# Changing an antibody Fv against a plant SUMO

The target, small ubiquitin-related modifier (SUMO) from a flowering plant: MSATQEEDKKPGDQGPAHINLKVKGQDGNEVFFRIKRATQLKKLMTAYCDRQSVDFNSIAFLFDGRRLRAEQTPDELDMEEGDEIDAMLHQTGGVAIC

The starting antibody Fv: VH: QVQLVQSGAEVKKPGASVKVSCKGSGYTFTKSAMHWVRQAPGQRLEWIGEISPKRGKPRYNQKFKGRVTLTVDISASTAYMELSSLRSEDTAVYYCARFPPYPDSYAIWGQGTLVTVSS VL: DVVMTQSPLSLPVTPGEPASISCRSSQSLLDSRGINPLNWYLQKPGQSPQLLIYGASNRYSGVPDRFSGSGSGTDFTLKISRVEAEDVGVYYCMQDYSYPYTFGQGTKVEIK

Predicted complex (target, then binder):
Amino acid sequence: MSATQEEDKKPGDQGPAHINLKVKGQDGNEVFFRIKRATQLKKLMTAYCDRQSVDFNSIAFLFDGRRLRAEQTPDELDMEEGDEIDAMLHQTGGVAIC
Amino acid sequence: QVQLVQSGAEVKKPGASVKVSCKGSGYTFTKSAMHWVRQAPGQRLEWIGEISPKRGKPRYNQKFKGRVTLTVDISASTAYMELSSLRSEDTAVYYCARFPPYPDSYAIWGQGTLVTVSS
Amino acid sequence: DVVMTQSPLSLPVTPGEPASISCRSSQSLLDSRGINPLNWYLQKPGQSPQLLIYGASNRYSGVPDRFSGSGSGTDFTLKISRVEAEDVGVYYCMQDYSYPYTFGQGTKVEIK
């Protein structure tokens, strides 16, 4: 169960060291994660894939329309409290273009 | 129909600016970044930059930094690329495009916009 | 910047025969998840580029089975098992591993 804390907090060094992020699957299911802003997103990605019982490499994660890499951190991406990450099958490409 | 439709060809003088539009339809505009690529006559494709439509945040190829501005109008499902201080070397076909990964599986490019810069 | 180098730059082919195009990157494209963000495009005369292969080896929907991609790290190959007349055009590899995204020089495939 995620915390109910959604307030932006003005940072000091001990300000929002953590943020809550939402991961939304292709089926519309949402999973919430609380992570440190300095932690590599690999941790969130691994936890999501474990929770969904899928292979780590089968899921592409998108933030703000861009592919996330596991080595990136919320700080590097300027992520904010409550930001949404889209999760999708990495090999989705089966719709004809017309 | 899923498509990206760009504004028409432009002829410009050196030192001017050009603004090319790219309207997306048939898909959720905010689900993927819009990329801009150009191709000068007989040259390879060259990535100009990208813009994230949800937050409106661009990322630029350093080669164009200071001369290119990428913007979006979400309500119109339209992305814009403005290139200033034009030179003859900027003569090219400019494309908007979606790049992998595709949340909705649509790999589409605009039809291209020829920008001619003549002295 | 990651430099993408294609070989050959010109490839005359006889219809029905195989063709192979090489793409080399100046640094590894293999990410920490085992994925190679390396794409292949075909630009037919007078058209916009169209996606053939993404992630080094995944065929995009609607692309004929005769196209296949392989390779990892720095060396990648696009193969056409039996070239058809409709396959003429310029083939580009492109990396979307790191900014700025970069393309190869292109390989012009034509019927001889």

The site had an acidic side, where target Asp64, Asp78 and Glu84 faced heavy-chain CDR-H2. Next to it, target Arg66 and Arg67 paired with antibody carboxylates, while light-chain CDR-L1 reached toward target Phe56, Ala70 and Glu71. Numbering is sequential along each chain, and antibody residues are labelled heavy-chain or light-chain.

Every structure and binding outcome here was predicted by computation, not measured. Each candidate was built on and compared with the current lead, initially the starting Fv.

## Heavy-chain R55N and light-chain D31S

Heavy-chain Arg55 lay against target Phe63, formed a salt bridge with Asp64 and hydrogen-bonded to the Asp78 backbone. Light-chain Asp31 paired with target Arg67. Predicted affinity decreased sharply when both were replaced, and no reliable pose emerged. Losing complementary charges on both chains was the likely cause, though their shares could not be separated.

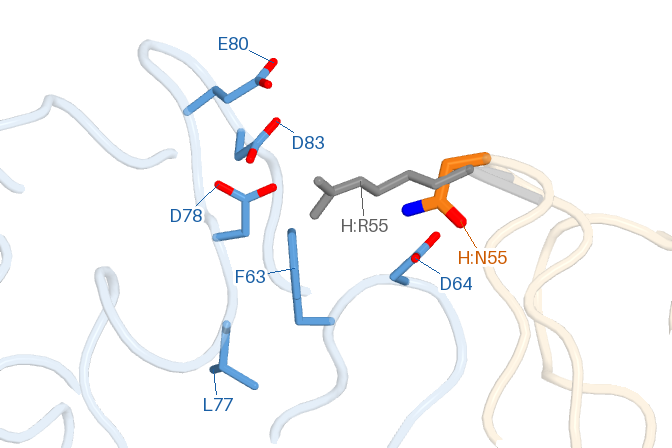
Heavy-chain R55N laid onto the earlier pose, with the old side chain gray, the new one orange, and target residues including Phe63, Asp64 and Asp78 blue. Only one of the repeated predictions is pictured each time, with dashes for its possible hydrogen bonds; the text counts only contacts that most of the models share.

## Heavy-chain Y102H and light-chain S32N

Heavy-chain Tyr102 grazed target Met88 and Thr92, and light-chain Ser32 hydrogen-bonded to target Glu71. This candidate was predicted to bind about as well as the lead. The histidine settled against target Leu62 and Met88, while the asparagine lost the hydrogen bond, so a gain may have offset a loss.

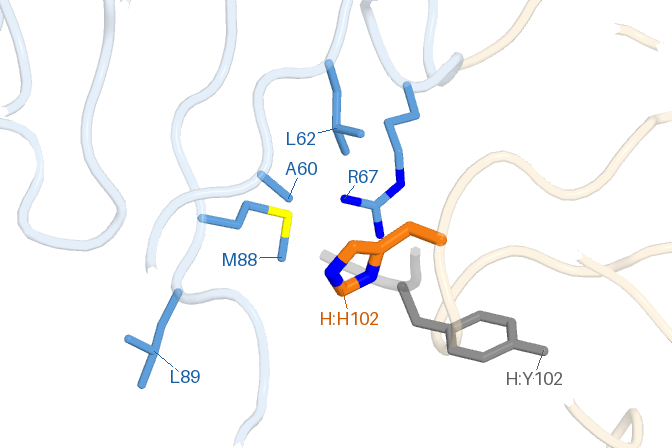
Heavy-chain Y102H near target Leu62, Arg67 and Met88.

## Heavy-chain R55K

Lysine replaced the arginine that engaged target Phe63, Asp64 and Asp78. The predicted effect was neutral. The lysine formed salt bridges with target Glu80 and Asp83 instead, suggesting that this acidic patch could accommodate a positive charge in more than one place.

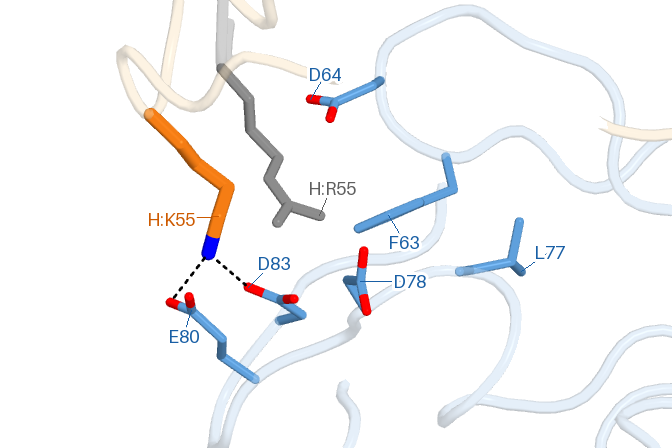
Heavy-chain R55K among target Asp64, Asp78, Glu80 and Asp83.

## Heavy-chain A33S and P101L

Heavy-chain Ala33 only brushed target Arg66, while heavy-chain Pro101 rested on target Leu62 and Arg67. Predicted affinity hardly moved. In a shifted pose, the serine hydrogen-bonded to the target Asp64 backbone and the leucine lay against target Gly65 and Arg66, apparently an even exchange.

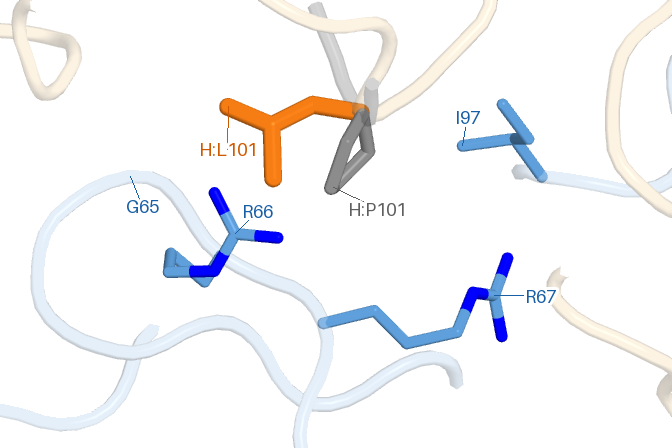
Heavy-chain P101L near target Gly65, Arg66 and Arg67, with the old binder laid onto the new pose.

## Heavy-chain P101N

The same proline, against target Leu62 and Arg67, became asparagine. The change was predicted to be harmless, but brought no gain. Asparagine leaned on target Arg66, as leucine had, so the proline ring seemed dispensable.

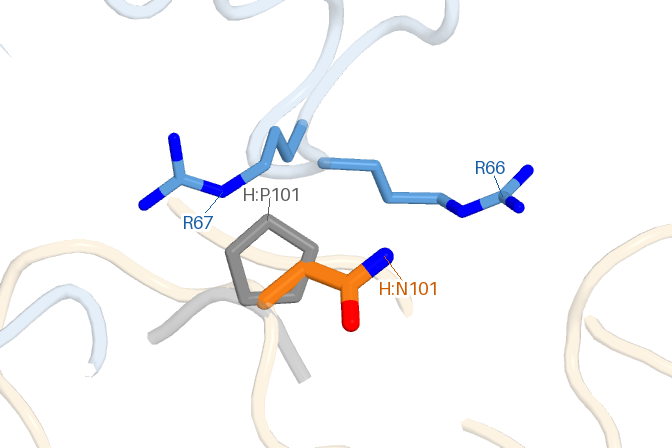
Heavy-chain P101N beside target Arg66 and Arg67, with the old binder laid onto the new pose.

## Light-chain S32P

Proline replaced the serine that hydrogen-bonded to target Glu71. Predicted binding stayed about level. The proline only skimmed target Asn57, and light-chain Arg33 came away from target Ala70, which suggested that the lost contacts had contributed little.

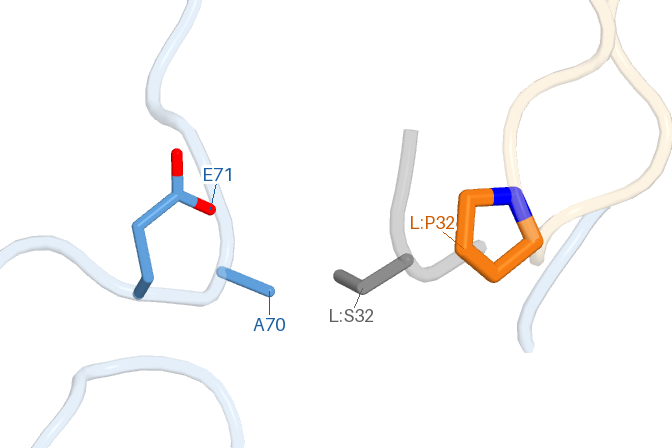
Light-chain S32P beside target Ala70 and Glu71.

## Light-chain Y99M

Light-chain Tyr99 made only glancing contact with target Arg66. Methionine left predicted affinity essentially unchanged. It found no lasting partner, consistent with a peripheral position in this pose.

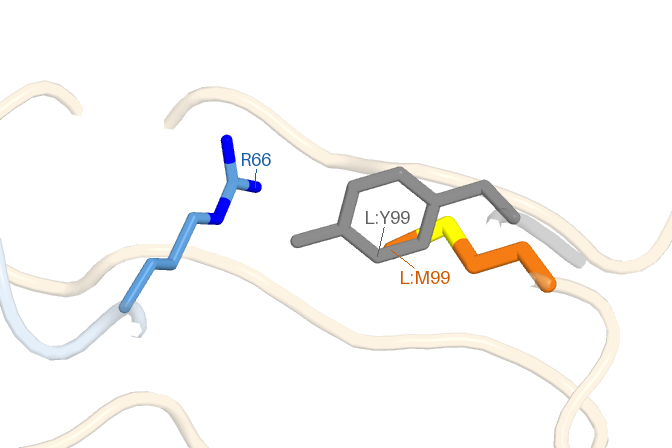
Light-chain Y99M near target Arg66.

## Light-chain R33L

Light-chain Arg33 hydrogen-bonded to the backbone of target Phe56 and Ile59 and lay against Phe56 and Ala70. With leucine, the Fv was predicted to bind about equally well. The packing survived without the hydrogen bonds, so a positive charge appeared unnecessary here.

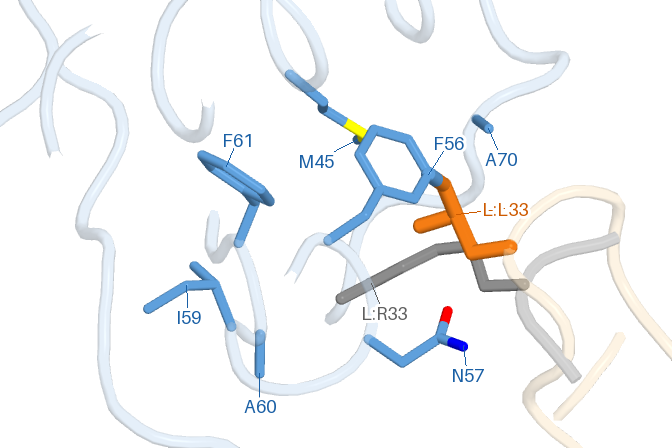
Light-chain R33L among target Phe56, Ile59 and Ala70.

## Heavy-chain S52L

Heavy-chain Ser52 sat against target Asp64 and hydrogen-bonded to it. Leucine was predicted to be harmful, and the complex could not be placed with confidence. A larger, nonpolar side chain probably crowded the carboxylate while depriving it of a donor. The starting Fv remained the current lead.

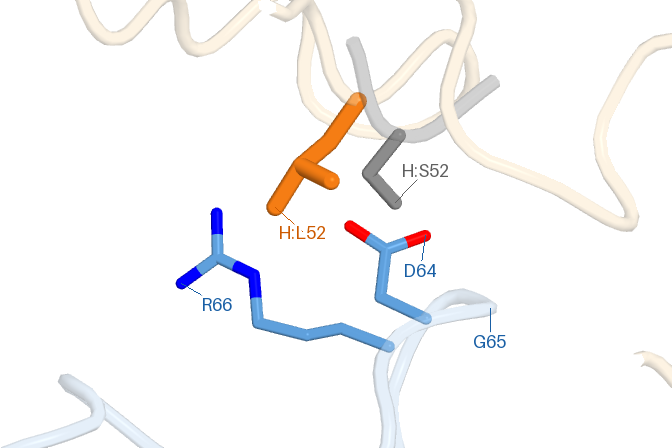
Heavy-chain S52L beside target Asp64, Gly65 and Arg66.

## Heavy-chain Y102L and light-chain R33Q

Heavy-chain Tyr102 lightly touched target Met88 and Thr92, while light-chain Arg33 held the backbone of target Phe56 and Ile59. Predicted affinity increased, and both changes were carried forward.

The glutamine kept the backbone bonds and Phe56 packing and added a hydrogen bond to target Arg67, whereas the leucine merely grazed target Gly65. The pose shifted, with light-chain Tyr97 gaining a hydrogen bond to target Arg69 and heavy-chain Pro103 leaving target Leu62. A neutral amide plausibly suited the neighbourhood of target Arg67, being able to accept its hydrogen bond, but neither change was tested alone.

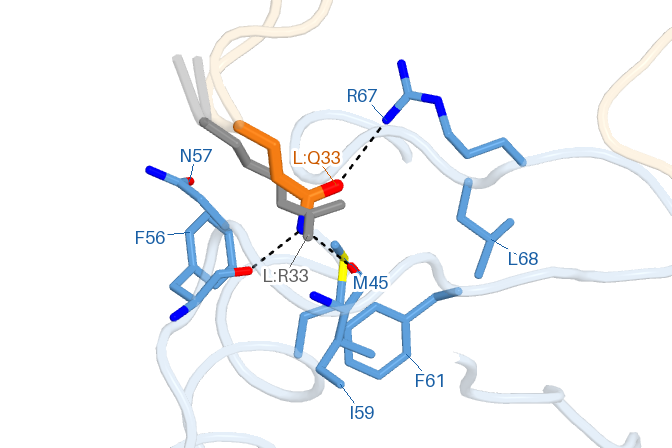
Light-chain R33Q among target Phe56, Ile59 and Arg67.

## Light-chain S32L

In the new lead, light-chain Ser32 hydrogen-bonded to target Glu71 through both side chain and backbone. The predicted effect of leucine was positive, and this candidate became the current lead.

Leucine kept the backbone bond and packed against target Ala70 and Glu71. Light-chain Tyr97 gained a hydrogen bond to target Glu71, while light-chain Tyr101 lost its bond to target Arg66. Added nonpolar contact probably outweighed the lost hydroxyl. Asparagine and proline had not packed this way, although they were tried in the earlier lead.

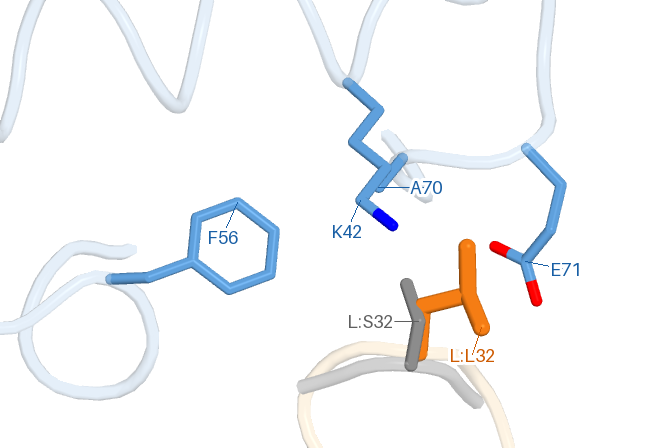
Light-chain S32L near target Lys42, Ala70 and Glu71.

## Heavy-chain R55W and S105V

Heavy-chain Arg55 now formed salt bridges with target Asp64 and Asp83, and heavy-chain Ser105 touched target Val95. The candidate was predicted to bind worse. Tryptophan hydrogen-bonded to target Asp64 but offered no charge, valine made no stable contact, and heavy-chain Lys57 lost its salt bridge to target Asp78. Poorer charge pairing was a plausible cause, though the valine may have contributed.

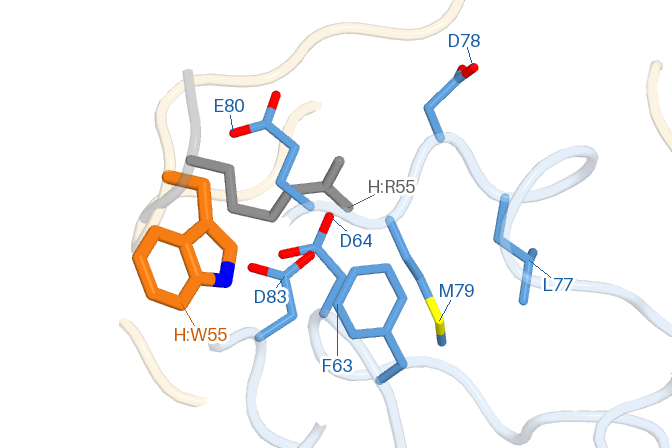
Heavy-chain R55W among target Phe63, Asp64, Asp78 and Asp83.

## Heavy-chain R55K and light-chain Y99G

Heavy-chain Arg55 spanned target Asp64, Asp78 and Asp83, and light-chain Tyr99 by now hydrogen-bonded to target Arg66. Together the changes decreased predicted affinity.

Lysine kept the salt bridge to target Asp83 but not to Asp64, and glycine made no steady contact. As the pose moved, heavy-chain Lys57 and Arg59 lost target Glu80 and Leu77, respectively. Lysine's earlier neutrality cast suspicion on the glycine, but the lead had changed since then.

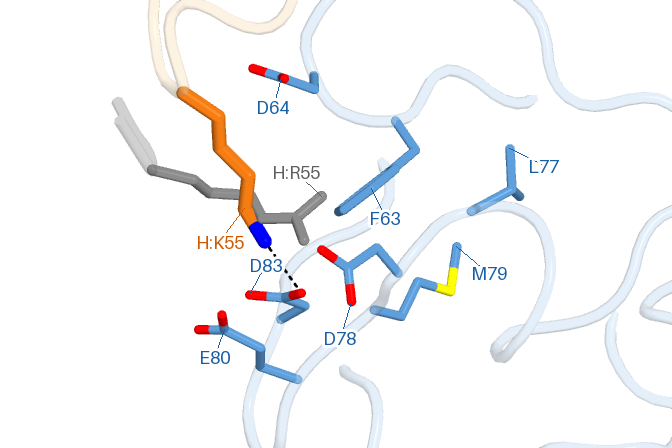
Heavy-chain R55K near target Asp64, Glu80 and Asp83.

## Light-chain P37L

Light-chain Pro37 lay just within reach of target Arg67 and Arg69. Leucine had a negative predicted effect. It packed against both arginines, yet heavy-chain Arg55 and Lys57 lost their respective salt bridges to target Asp64 and Glu80. The extra bulk, or the loss of proline's rigidity, may have disturbed the distant acidic patch contacts.

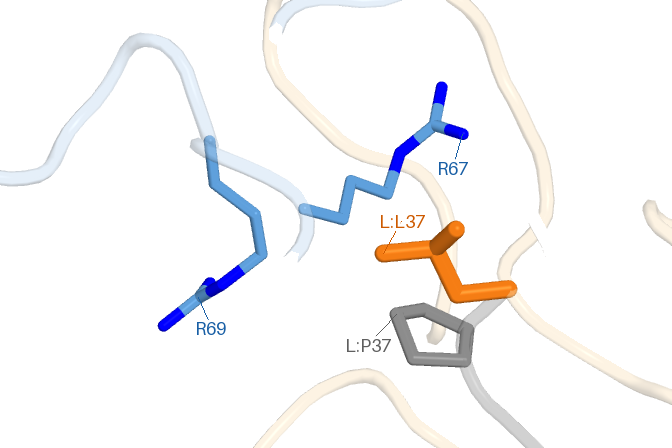
Light-chain P37L beside target Arg67 and Arg69.

## Heavy-chain R55W and light-chain Y97K

Heavy-chain Arg55 paired with target Asp64 and Asp83, while light-chain Tyr97 lay along target Arg69 and hydrogen-bonded to it and Glu71. This candidate was predicted to bind far worse. In a shifted pose, tryptophan stayed on target Asp64 without salt bridges, and lysine scarcely reached target Arg69 or Glu71. Weakening both regions at once probably explained the size of the drop.

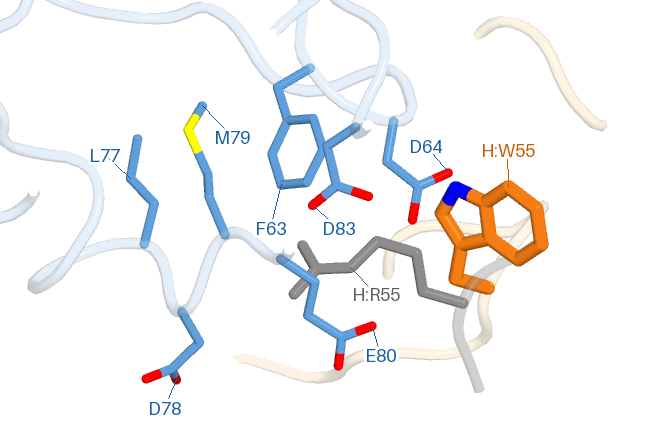
Heavy-chain R55W with target Phe63, Asp64 and Asp83.

## Heavy-chain R59Y and light-chain Y97R

Heavy-chain Arg59 hydrogen-bonded to the backbone of target Glu76 and Leu77 but sat near the like charge of Arg66. Light-chain Tyr97 engaged target Arg69 and Glu71. Predicted affinity was about the same, and the lead was kept.

The new tyrosine rested on target Arg66, and the new arginine paired with target Glu71 while approaching Arg69. The pose moved, and heavy-chain Glu50 and Arg55 lost salt bridges to target Arg66 and Asp64. Favorable and unfavorable changes may have cancelled.

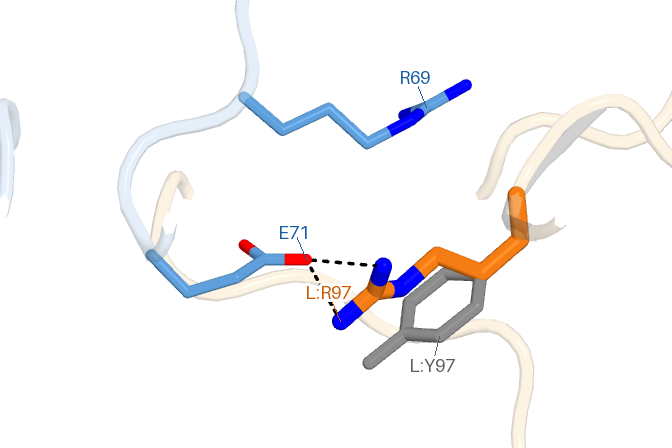
Light-chain Y97R beside target Arg69 and Glu71, with the old binder laid onto the new pose.

## Light-chain D31E and S98Y

Light-chain Asp31 paired with target Arg67 and touched Arg69, which light-chain Ser98 also brushed. The pair of changes was predicted to be harmful. Glutamate formed salt bridges with both arginines, and tyrosine found no steady partner. The pose shifted, drawing heavy-chain Lys57 off target Glu80 and heavy-chain Arg59 off target Leu77, so the local gain perhaps cost more elsewhere.

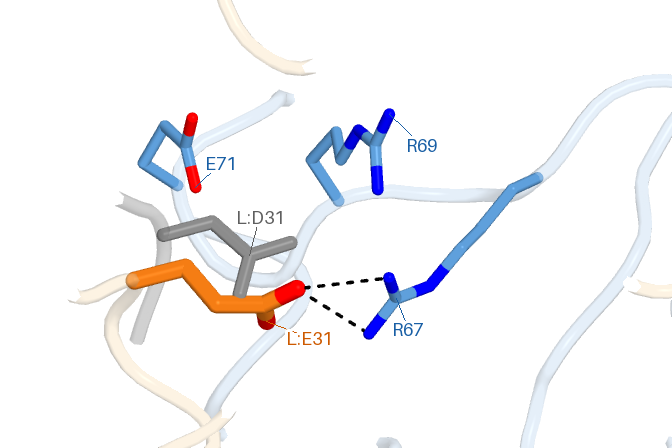
Light-chain D31E near target Arg67, Arg69 and Glu71.

## The final design and what this target wants

The best design carried heavy-chain Y102L with light-chain S32L and R33Q: VH: QVQLVQSGAEVKKPGASVKVSCKGSGYTFTKSAMHWVRQAPGQRLEWIGEISPKRGKPRYNQKFKGRVTLTVDISASTAYMELSSLRSEDTAVYYCARFPPLPDSYAIWGQGTLVTVSS VL: DVVMTQSPLSLPVTPGEPASISCRSSQSLLDLQGINPLNWYLQKPGQSPQLLIYGASNRYSGVPDRFSGSGSGTDFTLKISRVEAEDVGVYYCMQDYSYPYTFGQGTKVEIK

It was predicted to bind far better than the starting Fv, with moderate confidence in the modelled interface.

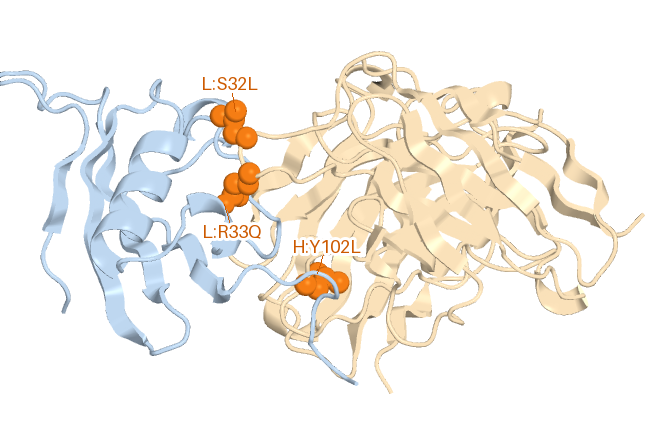
The final complex, with the target pale blue, the binder pale orange and the changed side chains as orange spheres.

On the heavy chain, the predictions favored basic side chains at positions 54, 55 and 57, facing target Asp64, Asp78, Glu80, Asp83 and Glu84. Of these, only heavy-chain Arg55 was varied, and lysine matched it in the starting Fv. Small, polar heavy-chain Ser52 suited target Asp64, and heavy-chain Glu50 paired with target Arg66, whereas heavy-chain position 101 was permissive.

On the light chain, they favored Asp31 opposite target Arg67, nonpolar Leu32 against target Ala70 and Glu71, and neutral, hydrogen-bonding Gln33 by target Phe56 and Arg67. Only the gain from light-chain Leu32 was isolated. Light-chain Tyr97 and Tyr99 engaged target Arg69 and Arg66, although arginine was tolerated at light-chain position 97 in one pairing.

The predictions argued against nonpolar bulk at heavy-chain position 52, leucine at light-chain position 37 and, from paired changes only, removing the charge at heavy-chain position 55. They also disfavored extra light-chain contacts that came at the expense of the heavy chain's hold on the acidic patch.